Reading a nanobody interface through its mutants

The starting design is a nanobody (VHH) with this sequence: QVQLQESGGGLVQPGGSLRLSCAASGRSFTIYYDSWFRQAPGKEREFVAVALSSTGATFYADSVQGRFTVSRDDAKNTVYLQMNSLKPEDTAVYYCAIFAETSYGNWRLYWGQGTQVTVSS

Its target is a 3-keto-disaccharide hydrolase domain-containing protein from unclassified Planctomycetota, possibly just one domain of it: MLSTGLVGWQQVDGQEGTWHFKDGVLCTEGENGGWLATHRQYENFVLALEFRVPPGGNSGVFIRAPLQGDPAYTGMEIQILDDRAEQWSGLQAFQYMGSIYGVQAPSERVSKKAGEWQEMVIVARGSEVQVILNGRKIIDTVLTRYLHKLDEHPGLLRPRGHIGLQNHGSRVEFRHIRLRELPDALS

Structure prediction before any mutation:
Amino acid sequence: MLSTGLVGWQQVDGQEGTWHFKDGVLCTEGENGGWLATHRQYENFVLALEFRVPPGGNSGVFIRAPLQGDPAYTGMEIQILDDRAEQWSGLQAFQYMGSIYGVQAPSERVSKKAGEWQEMVIVARGSEVQVILNGRKIIDTVLTRYLHKLDEHPGLLRPRGHIGLQNHGSRVEFRHIRLRELPDALS
Amino acid sequence: QVQLQESGGGLVQPGGSLRLSCAASGRSFTIYYDSWFRQAPGKEREFVAVALSSTGATFYADSVQGRFTVSRDDAKNTVYLQMNSLKPEDTAVYYCAIFAETSYGNWRLYWGQGTQVTVSS
């Protein structure tokens, strides 16, 4: 998804030029807010990427998000966080690295140290969502288990939307972003 | 802008039935799902039922499963909640909510004003 640089991506909110691509790495310095979204929408897919966060770094991957509103809630967010940093020690379980933010905590904490490249795979197939972080499956759930959260997370049942990268105040790097679309889920 | 109007609430005895309606109106919009929530005095608002537009699938809170049925009339842009075997604990203000996109790409959870259901002998 980065073979042509930023072609196929768009800035949502914030300012143009916030994201830059150099030597195979997509980066934001953490200023100007907003997020970087695909032009296309995706329904069923396998998304693989590598990322690197600084000490205390915070970002995220939006999936099935519309371009308006807060994509963590109008779609959903797979959390990226330096969750080893002391400043984050008081968070709720569903706010740590690899969670479906505000919805489902990871089954275990398998993040690497800040500054190390980390690997995330997100599988979305109908209402089924899996997250594999650093080779470990830490989310394996069905979104219809969270109907009690729909008033805060209306996007949980959204069938398709943009993929996005959150700019949330930290210098964050992404590389090797790959996507494979899956056949429609029959139920 | 999407507007929702609930109707059909009222006073009913335990074991009775009511059918709530939620009529959606406004400029061009696409509904992704219709839902019902309820809020009893002094309690948090809770999920009741949802109907998905794409598949027609329905899901219910455990407390109402088997007693409540959600359905829709696409021609009227109206969703219904059939409530059977009503119990005092079903007493609440019932809210219709839809997750929809307007013609301007605006994705929102739109809420109705609520309709009171009281189950009392």

With each chain numbered sequentially, the nanobody sits mainly against target residues 144 to 159, a helical stretch running into a loop. Its CDR1 contributes Y32 and Y33, CDR2 contributes V50, L52 and F59, and CDR3 contributes F99, W107 and L109. Framework residues F37, F47 and W111 complete this largely nonpolar face.

All structures and outcomes here are computed, with effects on binding inferred from modelled complexes rather than measured. Each mutant is made from, and compared with, the best design so far, which we call the template.

1. In CDR3, the binder's L109 rests against target D151 and P154. So, L109R: good idea or bad idea for binding? Bad idea; predicted binding drops sharply, and the mutant has no reliable placement on the target. Arginine might seem a natural partner for an aspartate, but losing leucine's compact, nonpolar fit against the proline probably costs more.

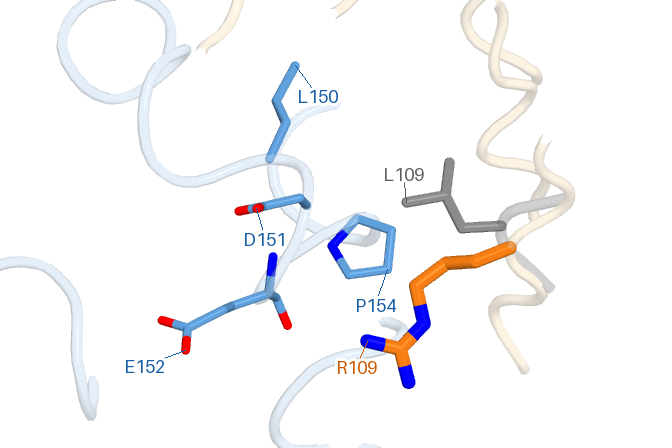
L109R overlaid on the template's pose near target D151 and P154, with the old side chain gray, the new one orange and target residues blue. Only one of the repeated predictions is pictured each time, with dashes for its possible hydrogen bonds; the text counts only contacts that most of the models share.

2. The binder's Y33 lies against target L150, P154 and L157 and hydrogen-bonds to the backbone of P154. Does the Y33I mutant lose predicted affinity? Yes, a great deal, and its binding mode becomes uncertain. Isoleucine is hydrophobic too, but it lacks both the broad ring and the hydroxyl, so it presumably cannot replace either kind of contact.

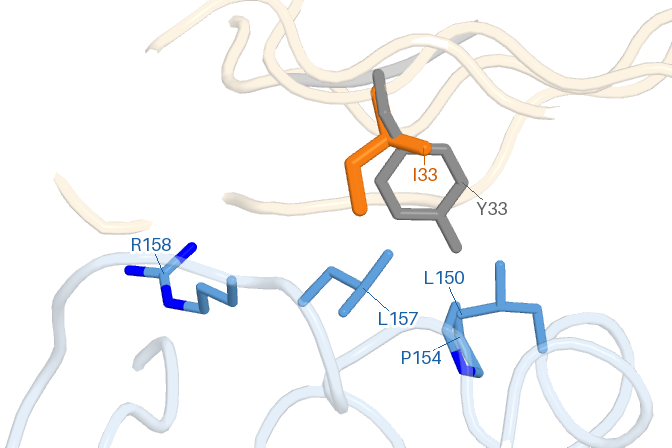
Y33I beside target L150, P154 and L157.

3. In CDR2, L52 touches just one target residue, L157. How would you describe the impact of L52S on binding? Strongly negative, the prediction says, with no trustworthy complex emerging. Small, polar serine probably leaves the target's leucine poorly covered, so even a residue with a single partner can matter.

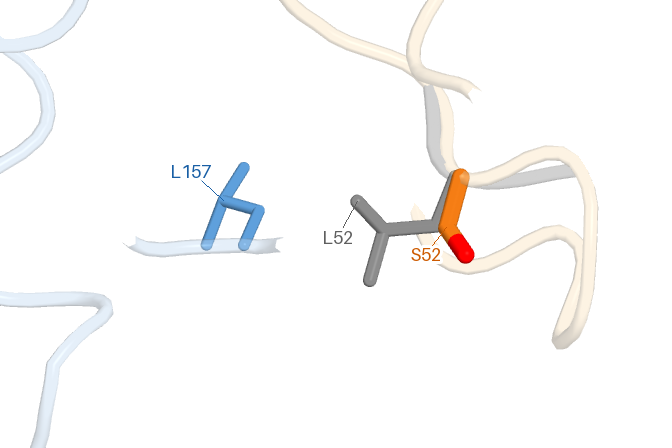
L52S overlaid on the template's pose beside target L157.

4. Return to Y33, with its hold on target L150, P154 and L157. Is Y33V expected to be affinity-enhancing or affinity-reducing? Expected to be greatly reducing, and the mutant cannot be placed with confidence. Valine is shorter than isoleucine and likely shares its shortcomings: too little reach and no side-chain hydrogen bond.

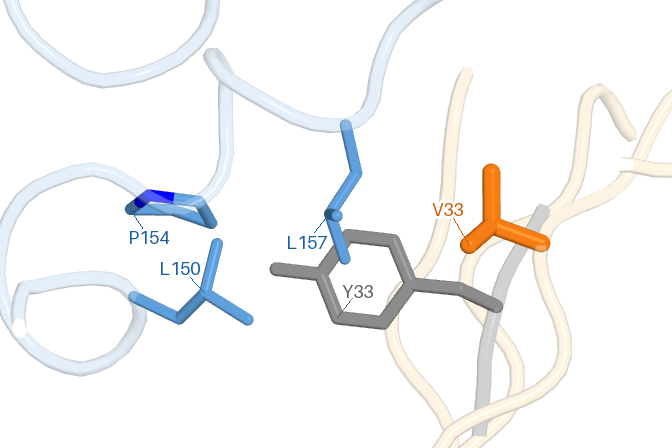
Y33V with target L150, P154 and L157.

5. The CDR2 residue F59 covers target T144 and L147. What about F59P, good idea or bad? Bad idea; computed binding falls steeply and no dependable pose remains. Proline removes the aromatic surface and also constrains the backbone, and either effect could be responsible.

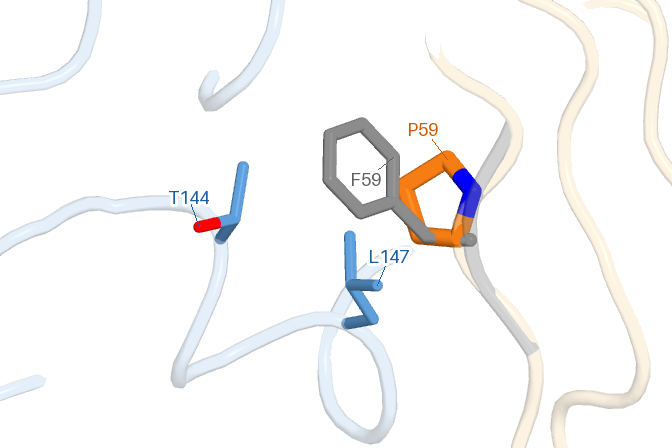
F59P overlaid on the template's pose near target T144 and L147.

6. The binder's Y32 touches target P159, while its S54 has no consistent partner. Does a mutant with both Y32F and S54E lose affinity? No, it is predicted to gain. F32 lies against target R158 as well as P159, and E54 forms a salt bridge with target R160. Extra packing and charge pairing are both plausible causes, but we cannot divide the credit. This mutant becomes the template.

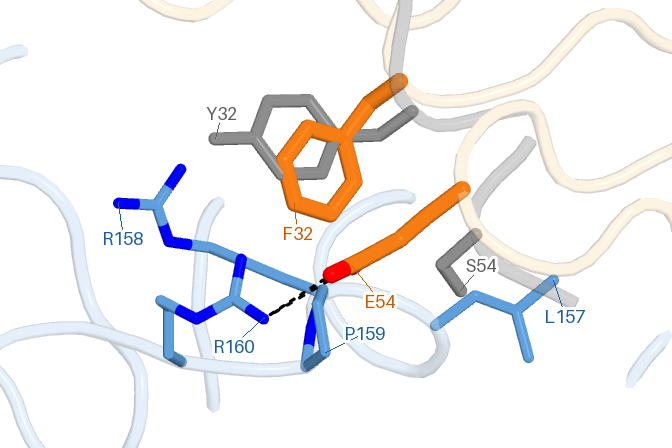
Y32F and S54E facing target R158, P159 and R160.

7. In CDR3, Y104 makes a backbone hydrogen bond to target Q68, which the neighboring G105 only grazes. How would you describe the impact of Y104G with G105L? Negative, by the prediction. The hydrogen bond disappears, and both new residues merely brush Q68. Glycine at 104 may loosen the loop, or leucine at 105 may fit poorly; the pair does not tell us which.

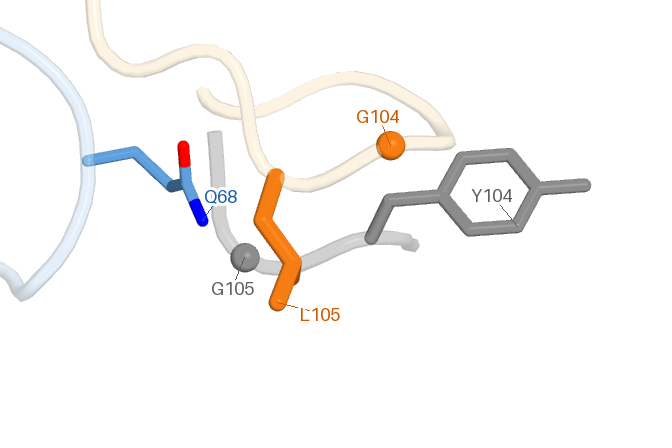
Y104G and G105L near target Q68.

8. The template's F32 meets target R158 and P159, while Y33 touches L150 and L157 and bonds to the P154 backbone. Is F32M with Y33V expected to enhance or reduce affinity? Expected to reduce it severely, leaving no credible pose. Y33V was already very damaging alone, so this result says little about methionine.

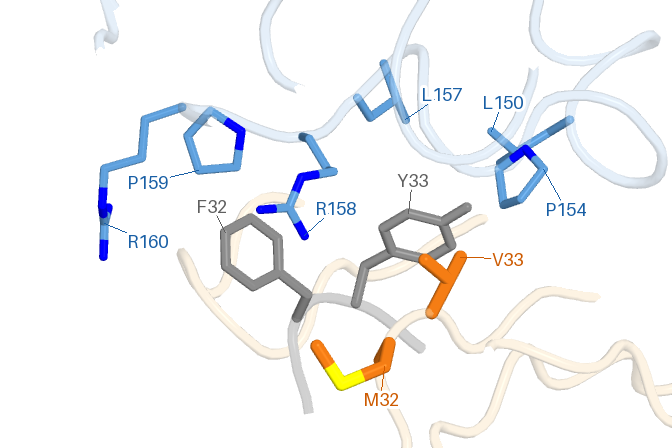
F32M and Y33V with target L150, P154, L157, R158 and P159.

9. Now take F32M by itself, replacing the ring that lies against target R158 and P159. Good idea or bad idea? Good idea; predicted affinity rises substantially. M32 keeps the same two partners, and elsewhere the binder's Y104 gains a hydrogen bond to target Q41. Flexible methionine may settle more comfortably against this loop, though the contacts do not fully explain so large a gain. This is the new template, and it points to Y33V as the trouble in the previous pair.

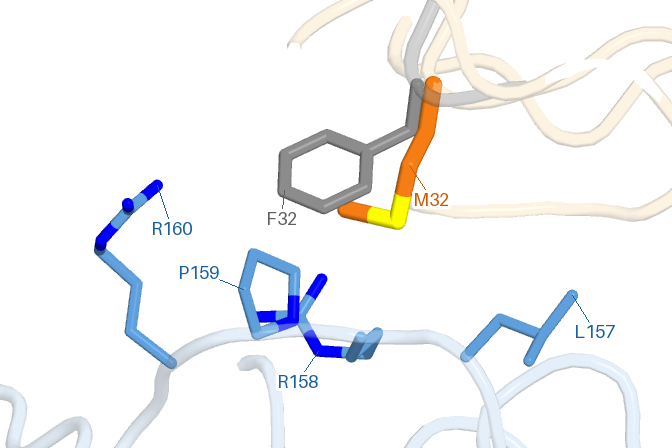
F32M beside target R158 and P159.

10. Both Y33 and L109 touch target P154, with Y33 also reaching L150 and L157, and L109 reaching D151. Does the Y33H and L109F double mutant lose affinity? Yes, the predicted loss is large, and no convincing arrangement is found. Histidine is shorter and more polar than tyrosine, while phenylalanine is bulkier than leucine. Either could upset the fit around the proline.

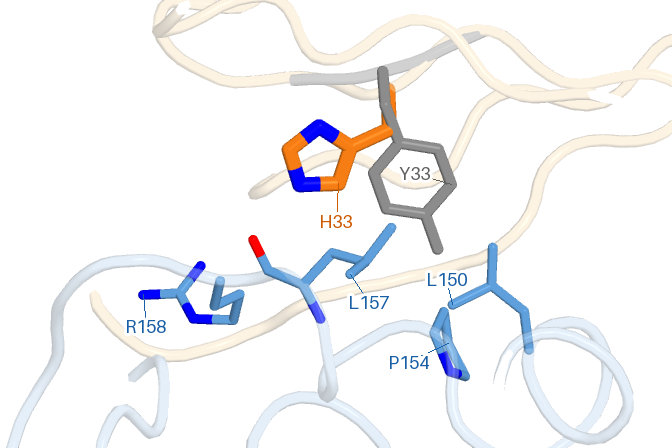
Y33H overlaid on the template's pose near target L150, P154 and L157.

11. Consider Y33, with its packing and its bond to the target's P154 backbone, alongside F59, which covers target T144 and L147. How would you describe the impact of Y33F with F59L? Very negative in the model, which cannot settle on a pose. Phenylalanine keeps the ring at 33, so the missing hydroxyl is a natural suspect. The ring at 59 goes too, however, and neither mutation is tested alone.

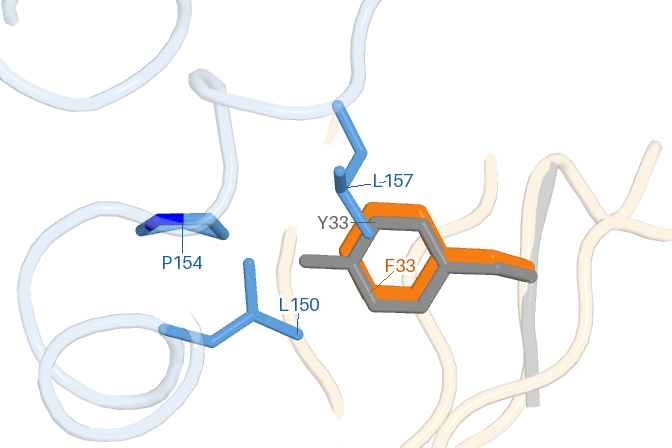
Y33F overlaid on the template's pose beside target L150, P154 and L157.

12. Again we start from Y33 against target L150, P154 and L157, and L109 against D151 and P154. Is Y33V with L109W expected to enhance or reduce affinity? Expected to reduce it markedly. W109 touches target L150, D151 and P154 and hydrogen-bonds to the D151 backbone, but V33 only skims P154. Other contacts shift: the binder's F47, T55 and F59 each gain one, while M32, V50 and F99 each lose one. The tryptophan apparently cannot compensate for the missing tyrosine.

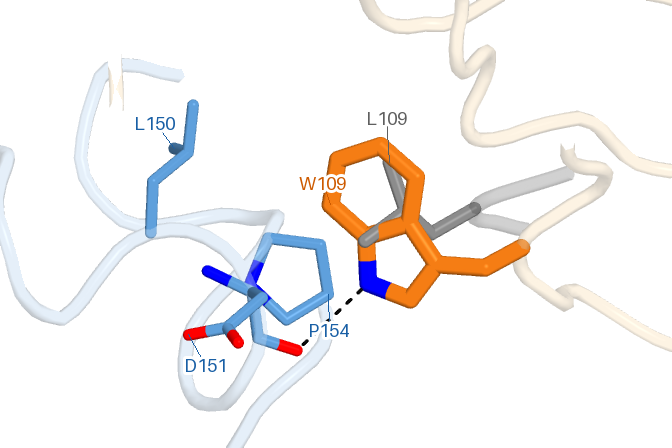
L109W with target L150, D151 and P154.

13. The binder's L52 covers target L157, and its L109 covers D151 and P154. Are L52E and L109T together a good idea or a bad one? A bad one; predicted binding collapses and the placement is unreliable. Both mutations put polar groups where leucines met nonpolar surface. That reading agrees with earlier mutants at these positions, though their shares cannot be separated here.

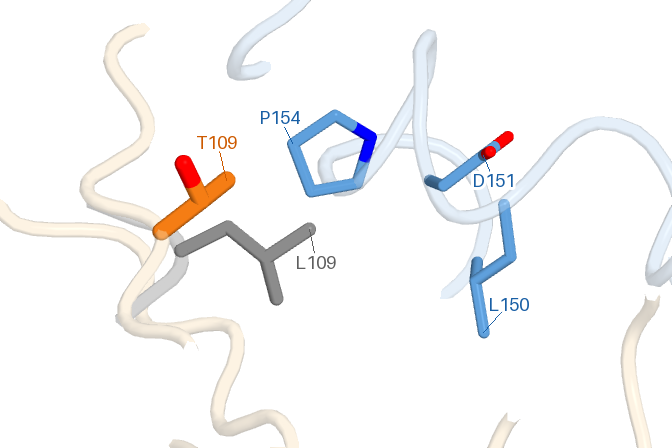
L109T overlaid on the template's pose near target D151 and P154.

14. In CDR3, S103 makes only glancing contact with target Q68. Does S103A lose affinity? No, predicted affinity is roughly preserved. A103 has no steady partner, suggesting that the serine hydroxyl contributes little. With no clear gain, the template keeps its serine.

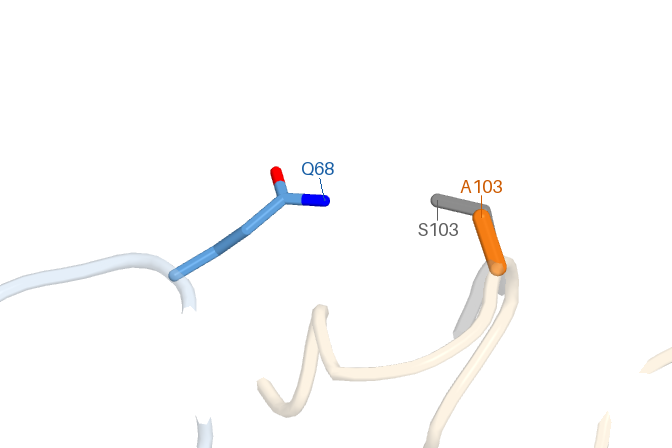
S103A near target Q68.

15. The template now carries M32 and E54, and its L109 still lies against target D151 and P154. How would you describe the impact of L109R in this setting? Strongly negative once more, according to the prediction, and again without a reliable pose. Gains elsewhere do not seem to make a long, charged side chain acceptable here.

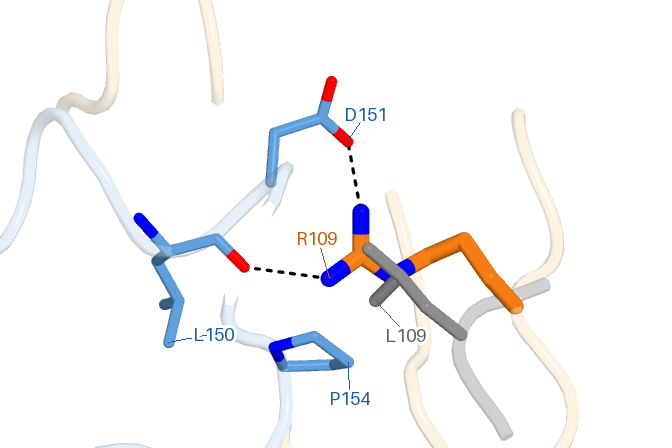
L109R beside target L150, D151 and P154.

16. In the current template, G105 shares a backbone-to-backbone hydrogen bond with target Q68. Is G105D expected to be enhancing or reducing? Expected to be enhancing. D105 keeps that bond, nestles against target P66 and L67, and hydrogen-bonds to both the L67 backbone and target H162. The binder's F47 also picks up target L150, while Y104 loses its bond to Q41. A short side chain that accepts hydrogen bonds seems well suited to fastening CDR3 to these loops. This mutant becomes the template.

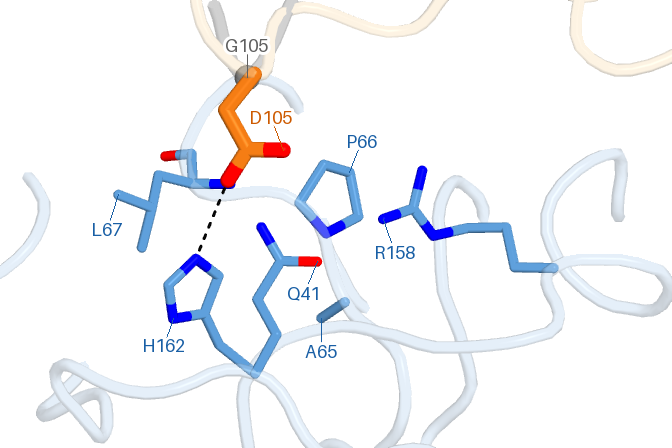
G105D among target P66, L67 and H162.

17. The CDR3 residue F99 presses against target P154 and R158. Is F99L a good idea or a bad idea? Bad idea; modelled affinity drops a long way. L99 hardly reaches either partner, and the binder's Y104 and D105 lose their hydrogen bonds to the target's L67 and Q68 segment. E54 also comes near the like-charged target E43. Despite new packing from V50 and D105, the smaller side chain appears to unsettle the wider interface.

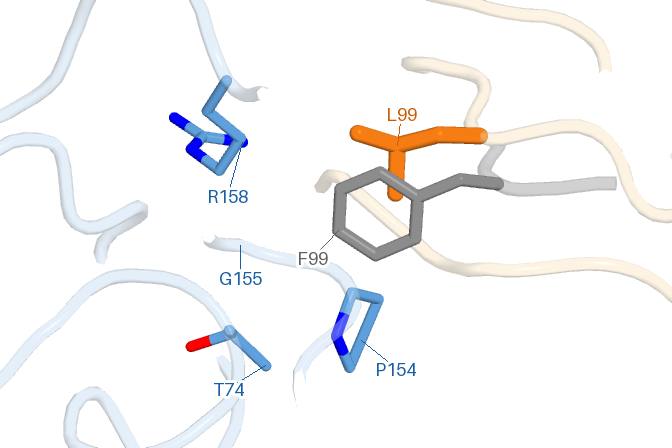
F99L near target P154 and R158.

18. The binder's N106 leans on target Q68. Does N106G lose affinity? Yes, a loss is predicted. G106 makes a backbone hydrogen bond to Q68, but Y104 loses its own, D105 slips off target P66, and V50 leaves target L150. Glycine's flexibility may weaken the loop shape that supports its neighbors, so the template keeps N106.

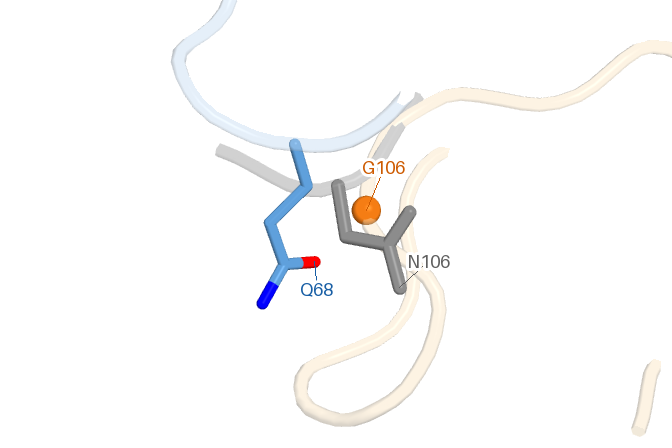
N106G beside target Q68.

The best design overall is the mutant from trial 16. It differs from the start by Y32M, S54E and G105D, has a confidently modelled interface, and is predicted to bind far better: QVQLQESGGGLVQPGGSLRLSCAASGRSFTIMYDSWFRQAPGKEREFVAVALSETGATFYADSVQGRFTVSRDDAKNTVYLQMNSLKPEDTAVYYCAIFAETSYDNWRLYWGQGTQVTVSS

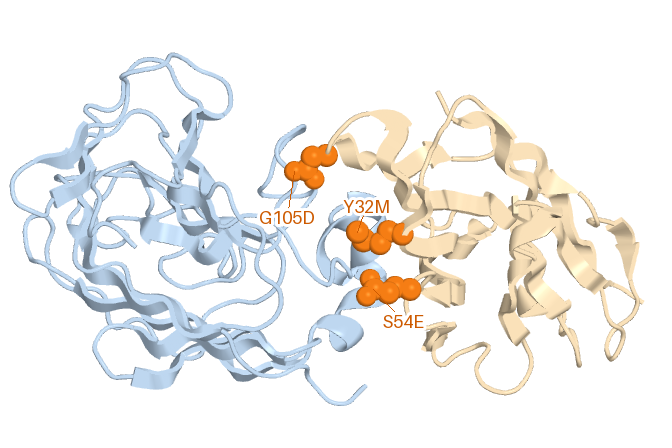
The whole final complex, with the target pale blue, the binder pale orange and the side chains that differ from the start as orange spheres.

What does this target want from a binder? The predictions favor close nonpolar cover over its L147, L150, P154 and L157. On the binder, that means tyrosine at 33, offering both a ring and a hydrogen bond to the P154 backbone, with leucines at 52 and 109 and phenylalanines at 59 and 99. Framework F37, F47 and W111, along with V50 and W107, also pack there or nearby, and the binder's R45 forms a salt bridge with target D151, though none of these is tested by mutation.

Around that core, the predictions favor flexible methionine at 32 against target R158 and P159, and aspartate at 105 to bond with the target's L67 backbone and H162. Glutamate at 54 pairs with target R160, although its benefit is never isolated. They weigh against shrinking the core aromatics, making the contact leucines polar or charged, and putting glycine at 106 or, at least alongside leucine at 105, at 104.